Designing a nanobody against a bacterial zinc ribbon protein

How does a binder cover a surface where bulky aromatic side chains lie among acidic and basic ones? Burying rings is generally favorable, but a charge taken out of water needs a partner. That is the problem posed by this target, a putative zinc ribbon domain-containing protein from bacteria.

Target sequence: MDKFCYSCGAPLDMPDFKGISEDYCKFCIDEQGSIKPRDEIQAVVAEWLKTWQPNLNDKTALERAASYMKAMPAWAD

Starting nanobody: QLQLQESGPGLVKPSETLSLTCTVSGGSIISRGRLWSWIRQPPGKGLEWIGHILQGETLDYNPSLENRVTISVDTSKNQFSLKLSSVTAADTAVYYCARPVFNPYLTEPLFYRGQGTLVTVSS

Computed backbone of the complex, before any changes:
Amino acid sequence: MDKFCYSCGAPLDMPDFKGISEDYCKFCIDEQGSIKPRDEIQAVVAEWLKTWQPNLNDKTALERAASYMKAMPAWAD
Amino acid sequence: QLQLQESGPGLVKPSETLSLTCTVSGGSIISRGRLWSWIRQPPGKGLEWIGHILQGETLDYNPSLENRVTISVDTSKNQFSLKLSSVTAADTAVYYCARPVFNPYLTEPLFYRGQGTLVTVSS
Repeated sequence: MDKFCYSCGAPLDMPDFKGISEDYCKFCIDEQGSIKPRDEIQAVVAEWLKTWQPNLNDKTALERAASYMKAMPAWAD
Repeated sequence: QLQLQESGPGLVKPSETLSLTCTVSGGSIISRGRLWSWIRQPPGKGLEWIGHILQGETLDYNPSLENRVTISVDTSKNQFSLKLSSVTAADTAVYYCARPVFNPYLTEPLFYRGQGTLVTVSS
């Protein structure tokens, strides 16, 4: 099984994403070691979706990113 | 370890339907937090996204293909499938099933994929 960030799904078996946390990647953890605000992470997920779907407008990208975030263990429910 | 394997006919006649199946092992296609996708690469061109599945539901299709494409899920076999109708020579490509991985640095798409299967549309 691959291991992924509980917040954003980034791969934790890759050095570029693995930080000091066992469950959260470097991107999702701030300088103080706390998880970043959900809205900040969701905005980057929306931009990531646009790299796969070049015609996706900003509003729809944010809506799809919200659906993606809800599938993550940290943001489920 | 996650493995994806494409299967299906490698030759399809114009106007017919291209049909491929992805068999996944080492992970469940309905697991929380996972996207699953079909992508293709026409000869000499870049990757083109076809569609996504999230948790075995919520499907997005590439708008340029949405009138001709269906992606379906068989949870009992841990498979997801692509049907692309009314094919022409422009649909000749290597087809991959994939698991996209979030890349917060927004560089080249990161994903796990199968070996790919060439589908040629020819009479």

Every structure and effect here is a computed prediction, with nothing measured in a lab. Residues are numbered sequentially along each chain, without an antibody scheme. Target residues are labelled as such, and all others belong to the nanobody, whose binding loops are CDR1 to CDR3. Each round is compared with the baseline, the best design so far, and substitutions carry forward only where stated.

1. Problem: What does Y105G/L106G do in CDR3? Solution: It is predicted to impair binding. Y105 hydrogen-bonds to the backbone of target D16 and rests on target F17, while L106 lies against target E47 and W48. The glycines give up these contacts and may loosen the loop, though neither substitution is isolated here.

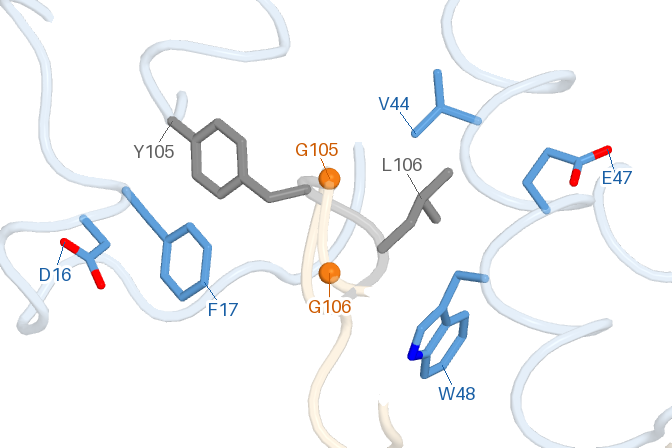
Y105G/L106G is shown with old side chains in gray, new residues in orange, and target D16, F17, E47 and W48 in blue. In every panel, a dashed line is a polar contact in that particular model; the text goes by what most predictions agree on, which may be fewer bonds.

2. Problem: How does L110D/F111L, further along CDR3, fare? Solution: The modelled interaction gets weaker. L110 covers target P11, M14 and F17, and F111 meets target W52, but neither replacement holds a lasting contact. Lost hydrophobic packing is the likely cost.

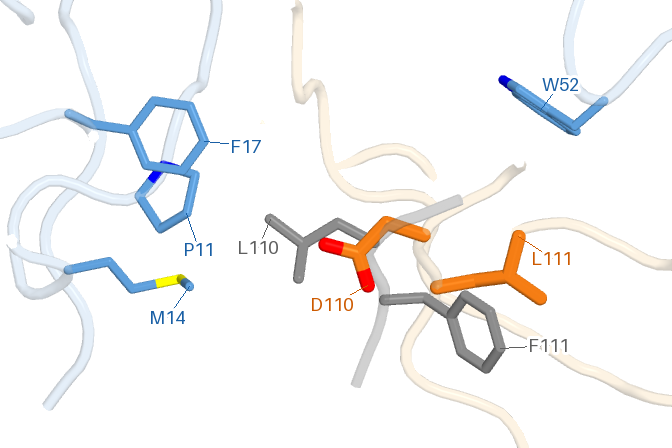
L110D/F111L is shown beside target P11, M14, F17 and W52.

3. Problem: What follows from I29V/Y105W, in CDR1 and CDR3? Solution: The pair is a predicted gain and becomes the baseline. Position 29 stays off the interface. W105 trades tyrosine's hydrogen bond for packing across target D16 and F17, while V101 gains a backbone hydrogen bond to target W48. The broader ring may help, but its effect is not separated from that of I29V.

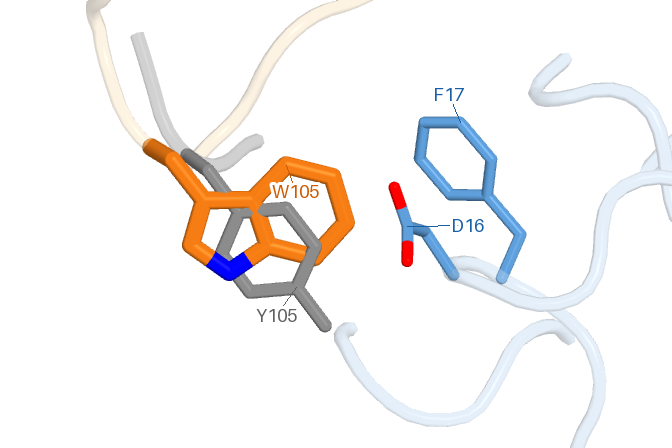
Y105W is shown with target D16 and F17.

4. Problem: What does L106G do alone? Solution: It is predicted to be deleterious. Leucine's contacts with target E47 and W48 vanish and nothing replaces them, suggesting that this baseline relies on the side chain to cover that patch of helix.

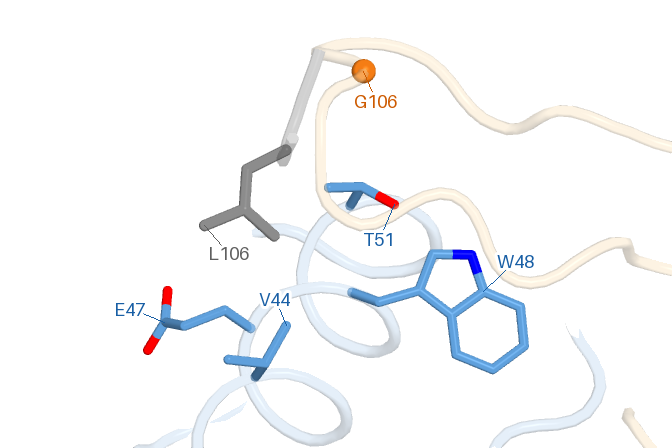
L106G is shown near target V44, E47, W48 and T51.

5. Problem: How does L54F/Y61H/P100Y/W105V, spanning CDR2 and CDR3, compare? Solution: It brings a large predicted loss. In the baseline, L54 touches target Y68 and A71, P100 meets target W52, W105 covers target D16 and F17, and Y61 has no regular partner. The variant cannot be placed reliably on the target, so contacts cannot identify the cause.

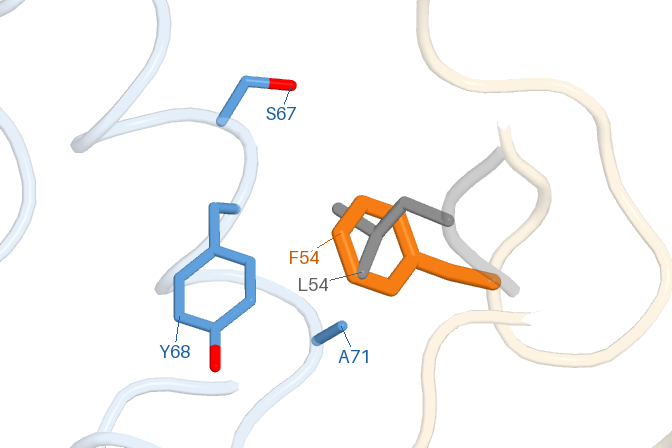
L54F is shown with target S67, Y68 and A71.

6. Problem: What is the effect of R34Y in CDR1? Solution: It is predicted to be neutral. Tyrosine leans on target F4 as arginine does, so the positive charge appears dispensable here.

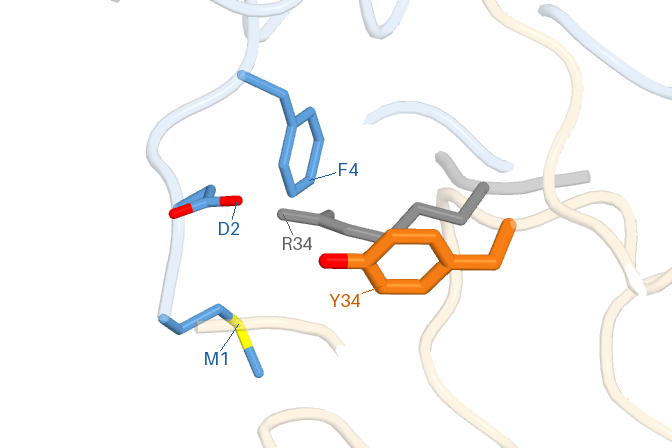
R34Y is shown near target M1, D2 and F4.

7. Problem: What about R34Y/P100I, in CDR1 and CDR3? Solution: The modelled interaction gets much weaker. I100 reaches target W48 as well as W52, but the nanobody shifts, Y34 leaves target F4, and V101 loses its hydrogen bond to target W48. Since R34Y alone is neutral, replacing the rigid proline probably disturbs the fit in this setting.

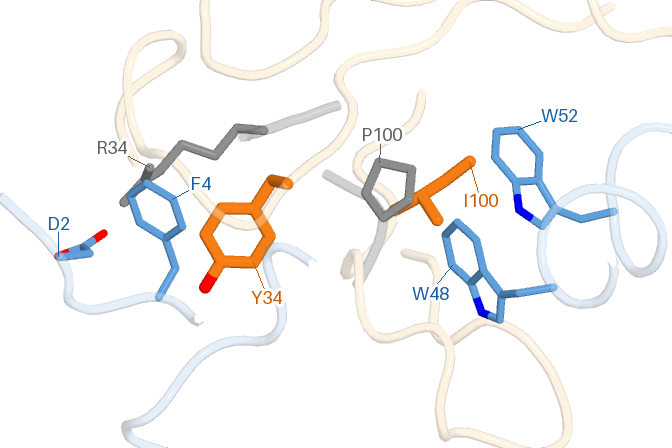
R34Y/P100I is shown with target D2, F4, W48 and W52.

8. Problem: How does CDR3 respond to F102N? Solution: The substitution is predicted to be harmful. Phenylalanine nestles among target C8, V44, V45 and W48. In a shifted pose, N102 instead hydrogen-bonds with target A10 and Y68, and P104 leaves target F17 and F27. The polar contacts apparently do not repay the lost nonpolar burial.

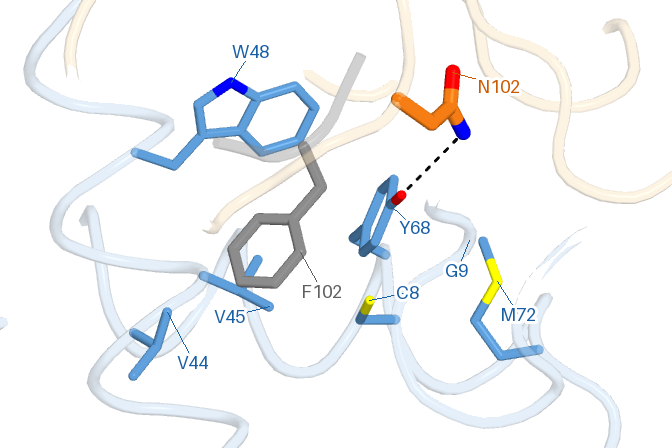
F102N is shown among target C8, G9, V44, V45, W48 and Y68.

9. Problem: What does W105R/L106G do in CDR3? Solution: It gives a predicted loss. Position 105 moves from target D16 and F17 to target F27, while G106 gives up target E47 and W48 and only grazes target T51. L106G is already unfavorable alone, so arginine's share is unclear.

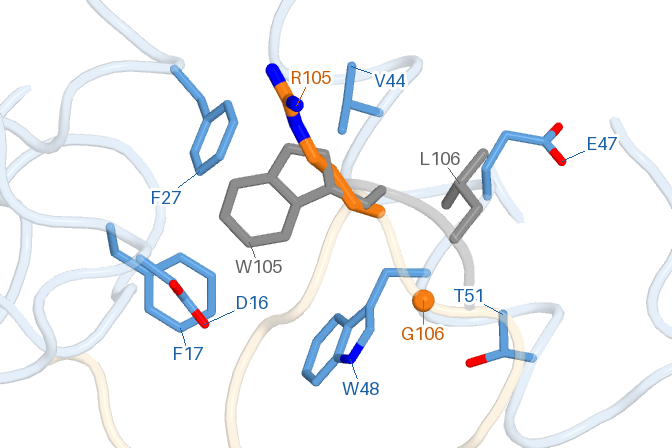
W105R/L106G is shown with target D16, F17, F27, E47, W48 and T51.

10. Problem: How does R34Y/L106G fare? Solution: It is predicted to impair binding. Y34 keeps the contact with target F4, but position 106 again lets go of target E47 and W48. The tyrosine does not seem to compensate for the missing leucine.

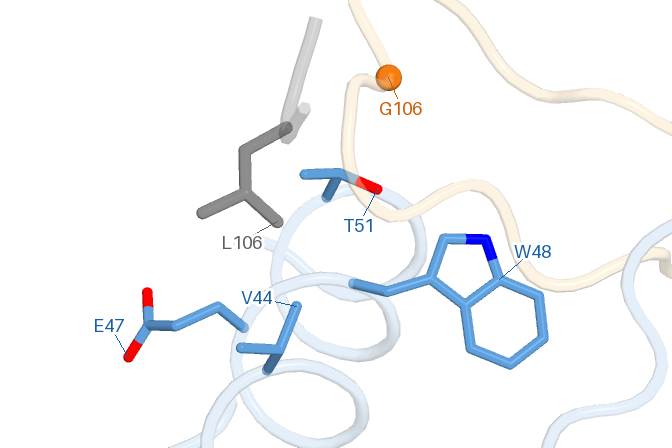
L106G is shown beside target V44, E47, W48 and T51.

11. Problem: What comes of E57R/T58I in CDR2? Solution: It is predicted to be harmless, with no benefit either. Neither position steadily engages the target before or after, which may be why even a charge reversal passes unnoticed.

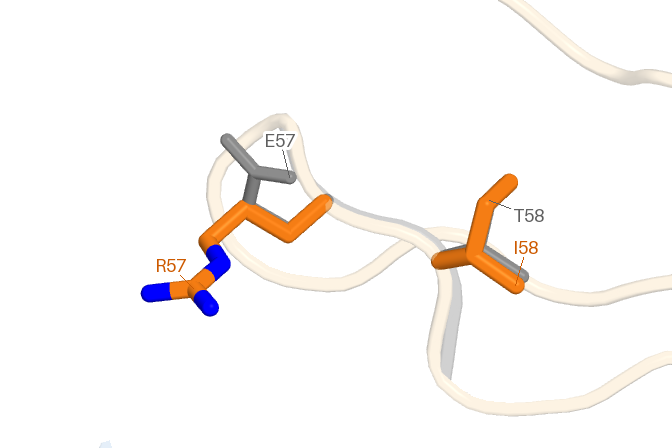
E57R/T58I is shown with no target residue near enough to draw.

12. Problem: What does R32I change in CDR1? Solution: The modelled interaction stays about the same. Isoleucine retains the contact with target P73 but drops arginine's hydrogen bond to the backbone of target A71, suggesting that this bond adds little.

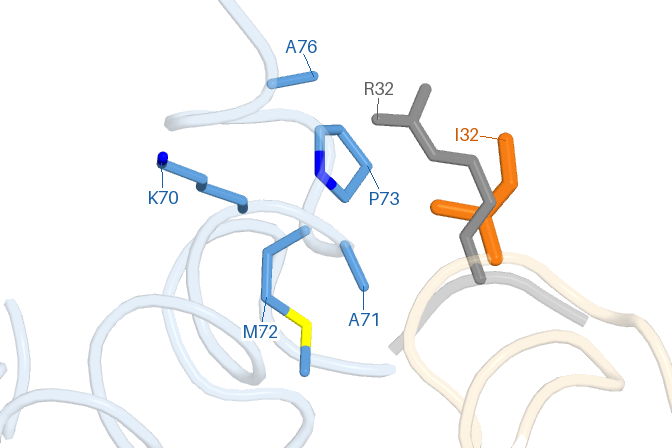
R32I is shown near target A71, M72 and P73.

13. Problem: How does G26E/L59V/F102Y/T107I, across all three loops, compare? Solution: The set is predicted to be neutral. Y102 stays against target C8, V45 and W48 and exchanges target V44 for A10, consistent with an aromatic ring suiting this pocket. Position 59 releases target R64, and positions 26 and 107 lose only glancing contacts. Opposing effects could be cancelling.

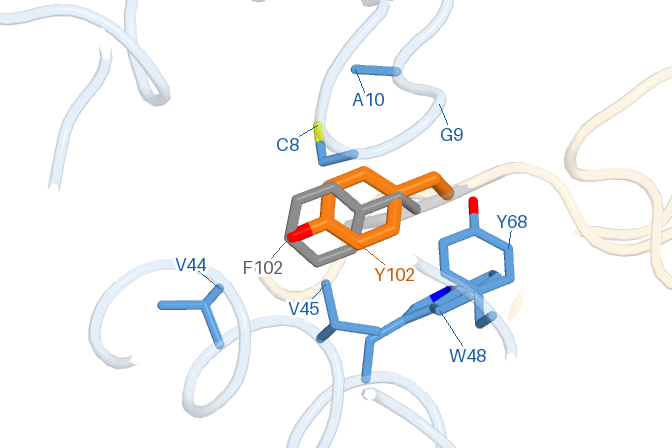
F102Y is shown among target C8, A10, V44, V45 and W48.

14. Problem: What follows from R32F/P104A, in CDR1 and CDR3? Solution: The pair is predicted to be deleterious. F32 spreads over target A71, M72 and P73 without arginine's hydrogen bond, while A104 keeps target F27 but loses target F17. Proline's shape and stiffness may matter, although either substitution could be responsible.

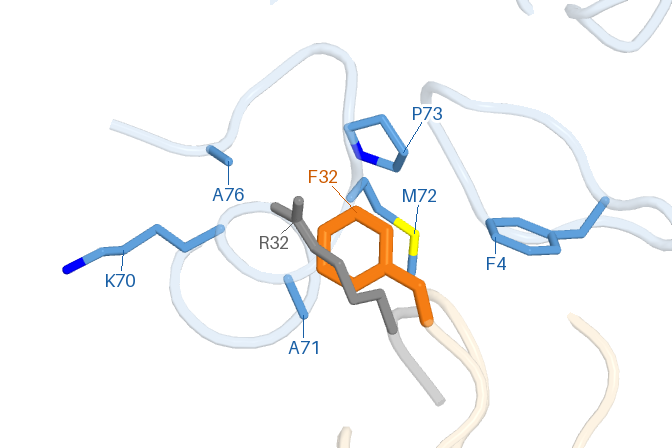
R32F is shown with target F4, A71, M72 and P73.

15. Problem: What happens with R34Y/P100I/W105R/L106G? Solution: The combination is predicted to improve binding and becomes the baseline. The nanobody settles differently: Y34 moves from target F4 to a hydrogen bond with target D2, and I100 spans target W48 and W52. R105 lies on target F17 and F27, despite the nearby positive charge of target K26, while G106 only brushes the helix. Both R34Y/P100I and W105R/L106G are predicted losses separately, so the substitutions depend on one another. Perhaps glycine lets the loop accommodate the others.

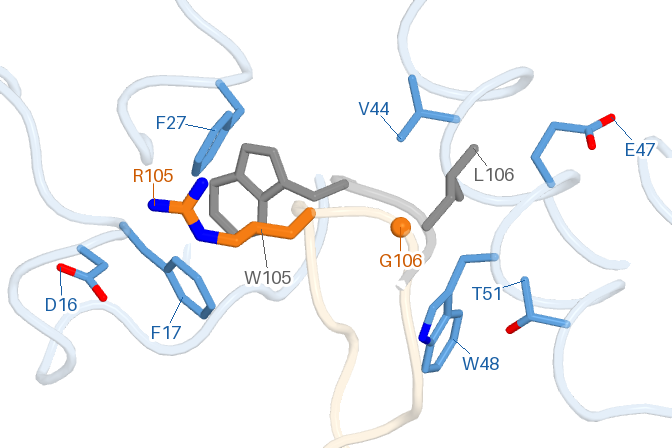
W105R/L106G is shown beside target D16, F17, F27, E47, W48 and T51.

16. Problem: What does E57R/T58I do on this baseline? Solution: It is predicted to be beneficial, and both substitutions carry forward. Unlike in round 11, T58 already touches target S67. Isoleucine keeps that contact with a more nonpolar side chain, and R57 now skims target K70 and A71. The altered pose has probably brought this stretch of CDR2 close enough to matter.

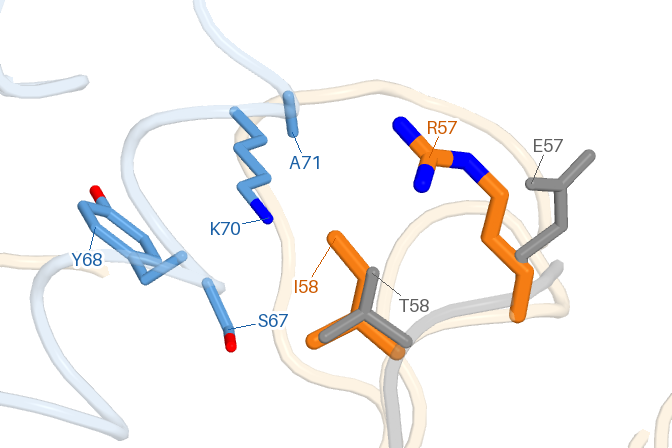
E57R/T58I is shown near target S67, Y68, K70 and A71.

17. Problem: How does I100P/R105Y, restoring two starting residues, fare? Solution: It is predicted to impair binding severely. P100 still meets target W48 and W52. Y105 keeps target F17 but lacks arginine's contact with target F27 and the salt bridge it makes to target D16 in this baseline. Hydrogen bonds from Y34 and Y61 also disappear, so the cost may be spread across the interface.

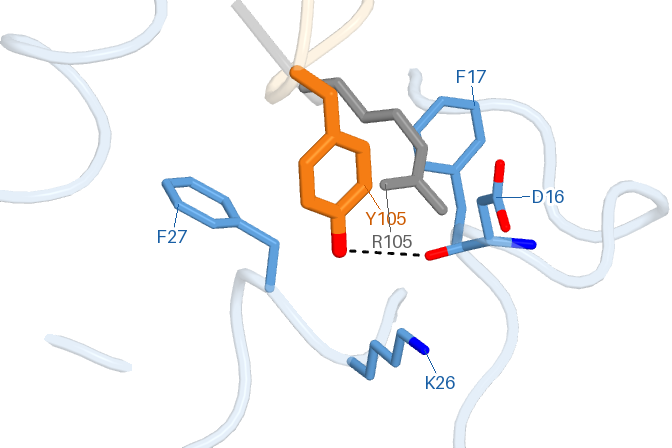
R105Y is shown with target D16, F17, K26 and F27.

18. Problem: What is the effect of L35H/T107D, in CDR1 and CDR3? Solution: The result is a large predicted loss. H35 keeps leucine's neighbors, target W48, W52 and Y68, while D107 loses threonine's backbone hydrogen bond to target W48. Burying a polar histidine and adding an unpaired charge are both plausible costs, but this round cannot separate them.

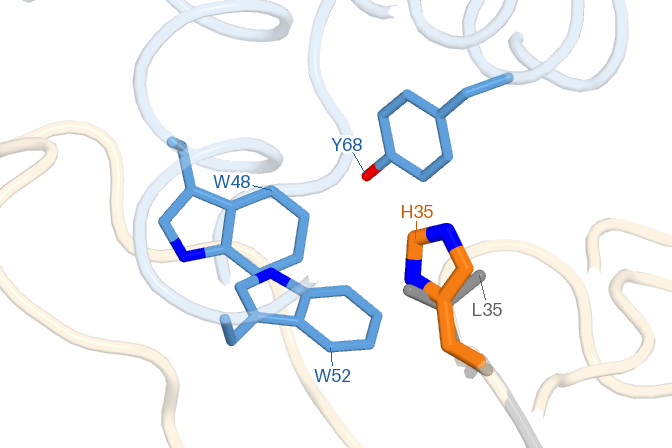
L35H is shown among target W48, W52 and Y68.

19. Problem: What does G33F do in CDR1? Solution: The modelled interaction gets stronger, and the substitution is kept. Glycine hardly reaches target F4 and M72, whereas phenylalanine fits against target F4, G9, M72 and P73. The ring probably fills a vacant nonpolar hollow.

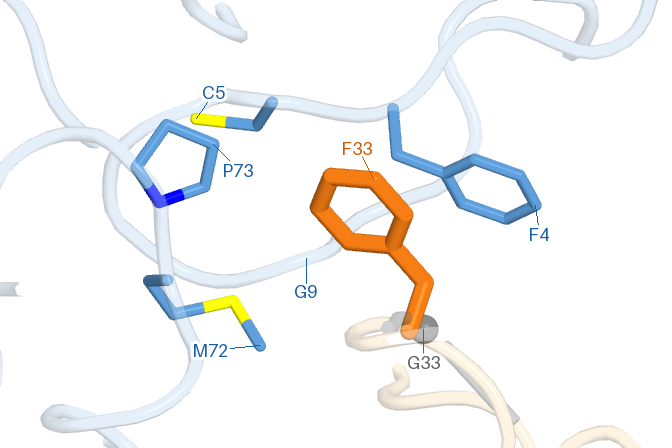
G33F is shown with target F4, C5, G9, M72 and P73.

The best design overall is that of round 19, which differs from the start by I29V/G33F/R34Y/E57R/T58I/P100I/Y105R/L106G. It represents a large predicted gain over the starting nanobody, and its interface is modelled with confidence.

Final nanobody: QLQLQESGPGLVKPSETLSLTCTVSGGSVISRFYLWSWIRQPPGKGLEWIGHILQGRILDYNPSLENRVTISVDTSKNQFSLKLSSVTAADTAVYYCARIVFNPRGTEPLFYRGQGTLVTVSS

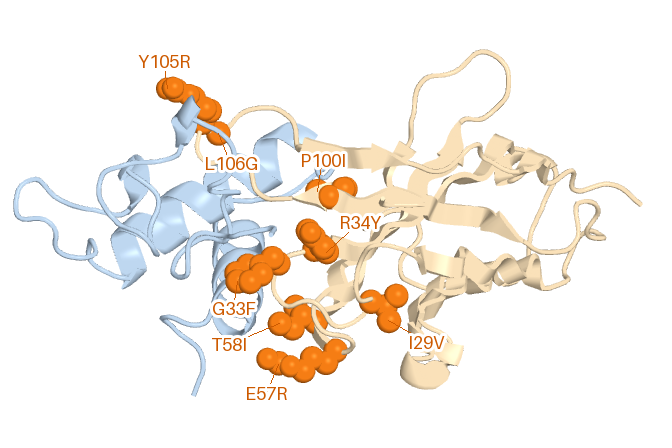
The whole final complex shows the target in pale blue, the nanobody in pale orange, and side chains that differ from the start as orange spheres.

What does this target want from a binder? The predictions favor nonpolar cover for target W48, W52 and Y68, centered on L35 and I100 and supported by the nanobody's W49, L54 and P109. They favor aromatic rings at position 102, beside target C8, V45 and W48, and at position 33, between target F4, M72 and P73. P104 and L110 provide hydrophobic contact around target F17.

Around this core, the favored design pairs Y34 with target D2 and D60 with target R64, lays R105 on target F27, and brings I58 against target S67. Position 32 tolerates isoleucine as well as arginine.

The predictions argue against a small polar residue at 102 and, less directly, against polar replacements at 35 and 110 or an acid at 107. They also caution against splitting R34Y/P100I/W105R/L106G: the full set is predicted to be helpful, while every subset tried in its place is neutral or harmful.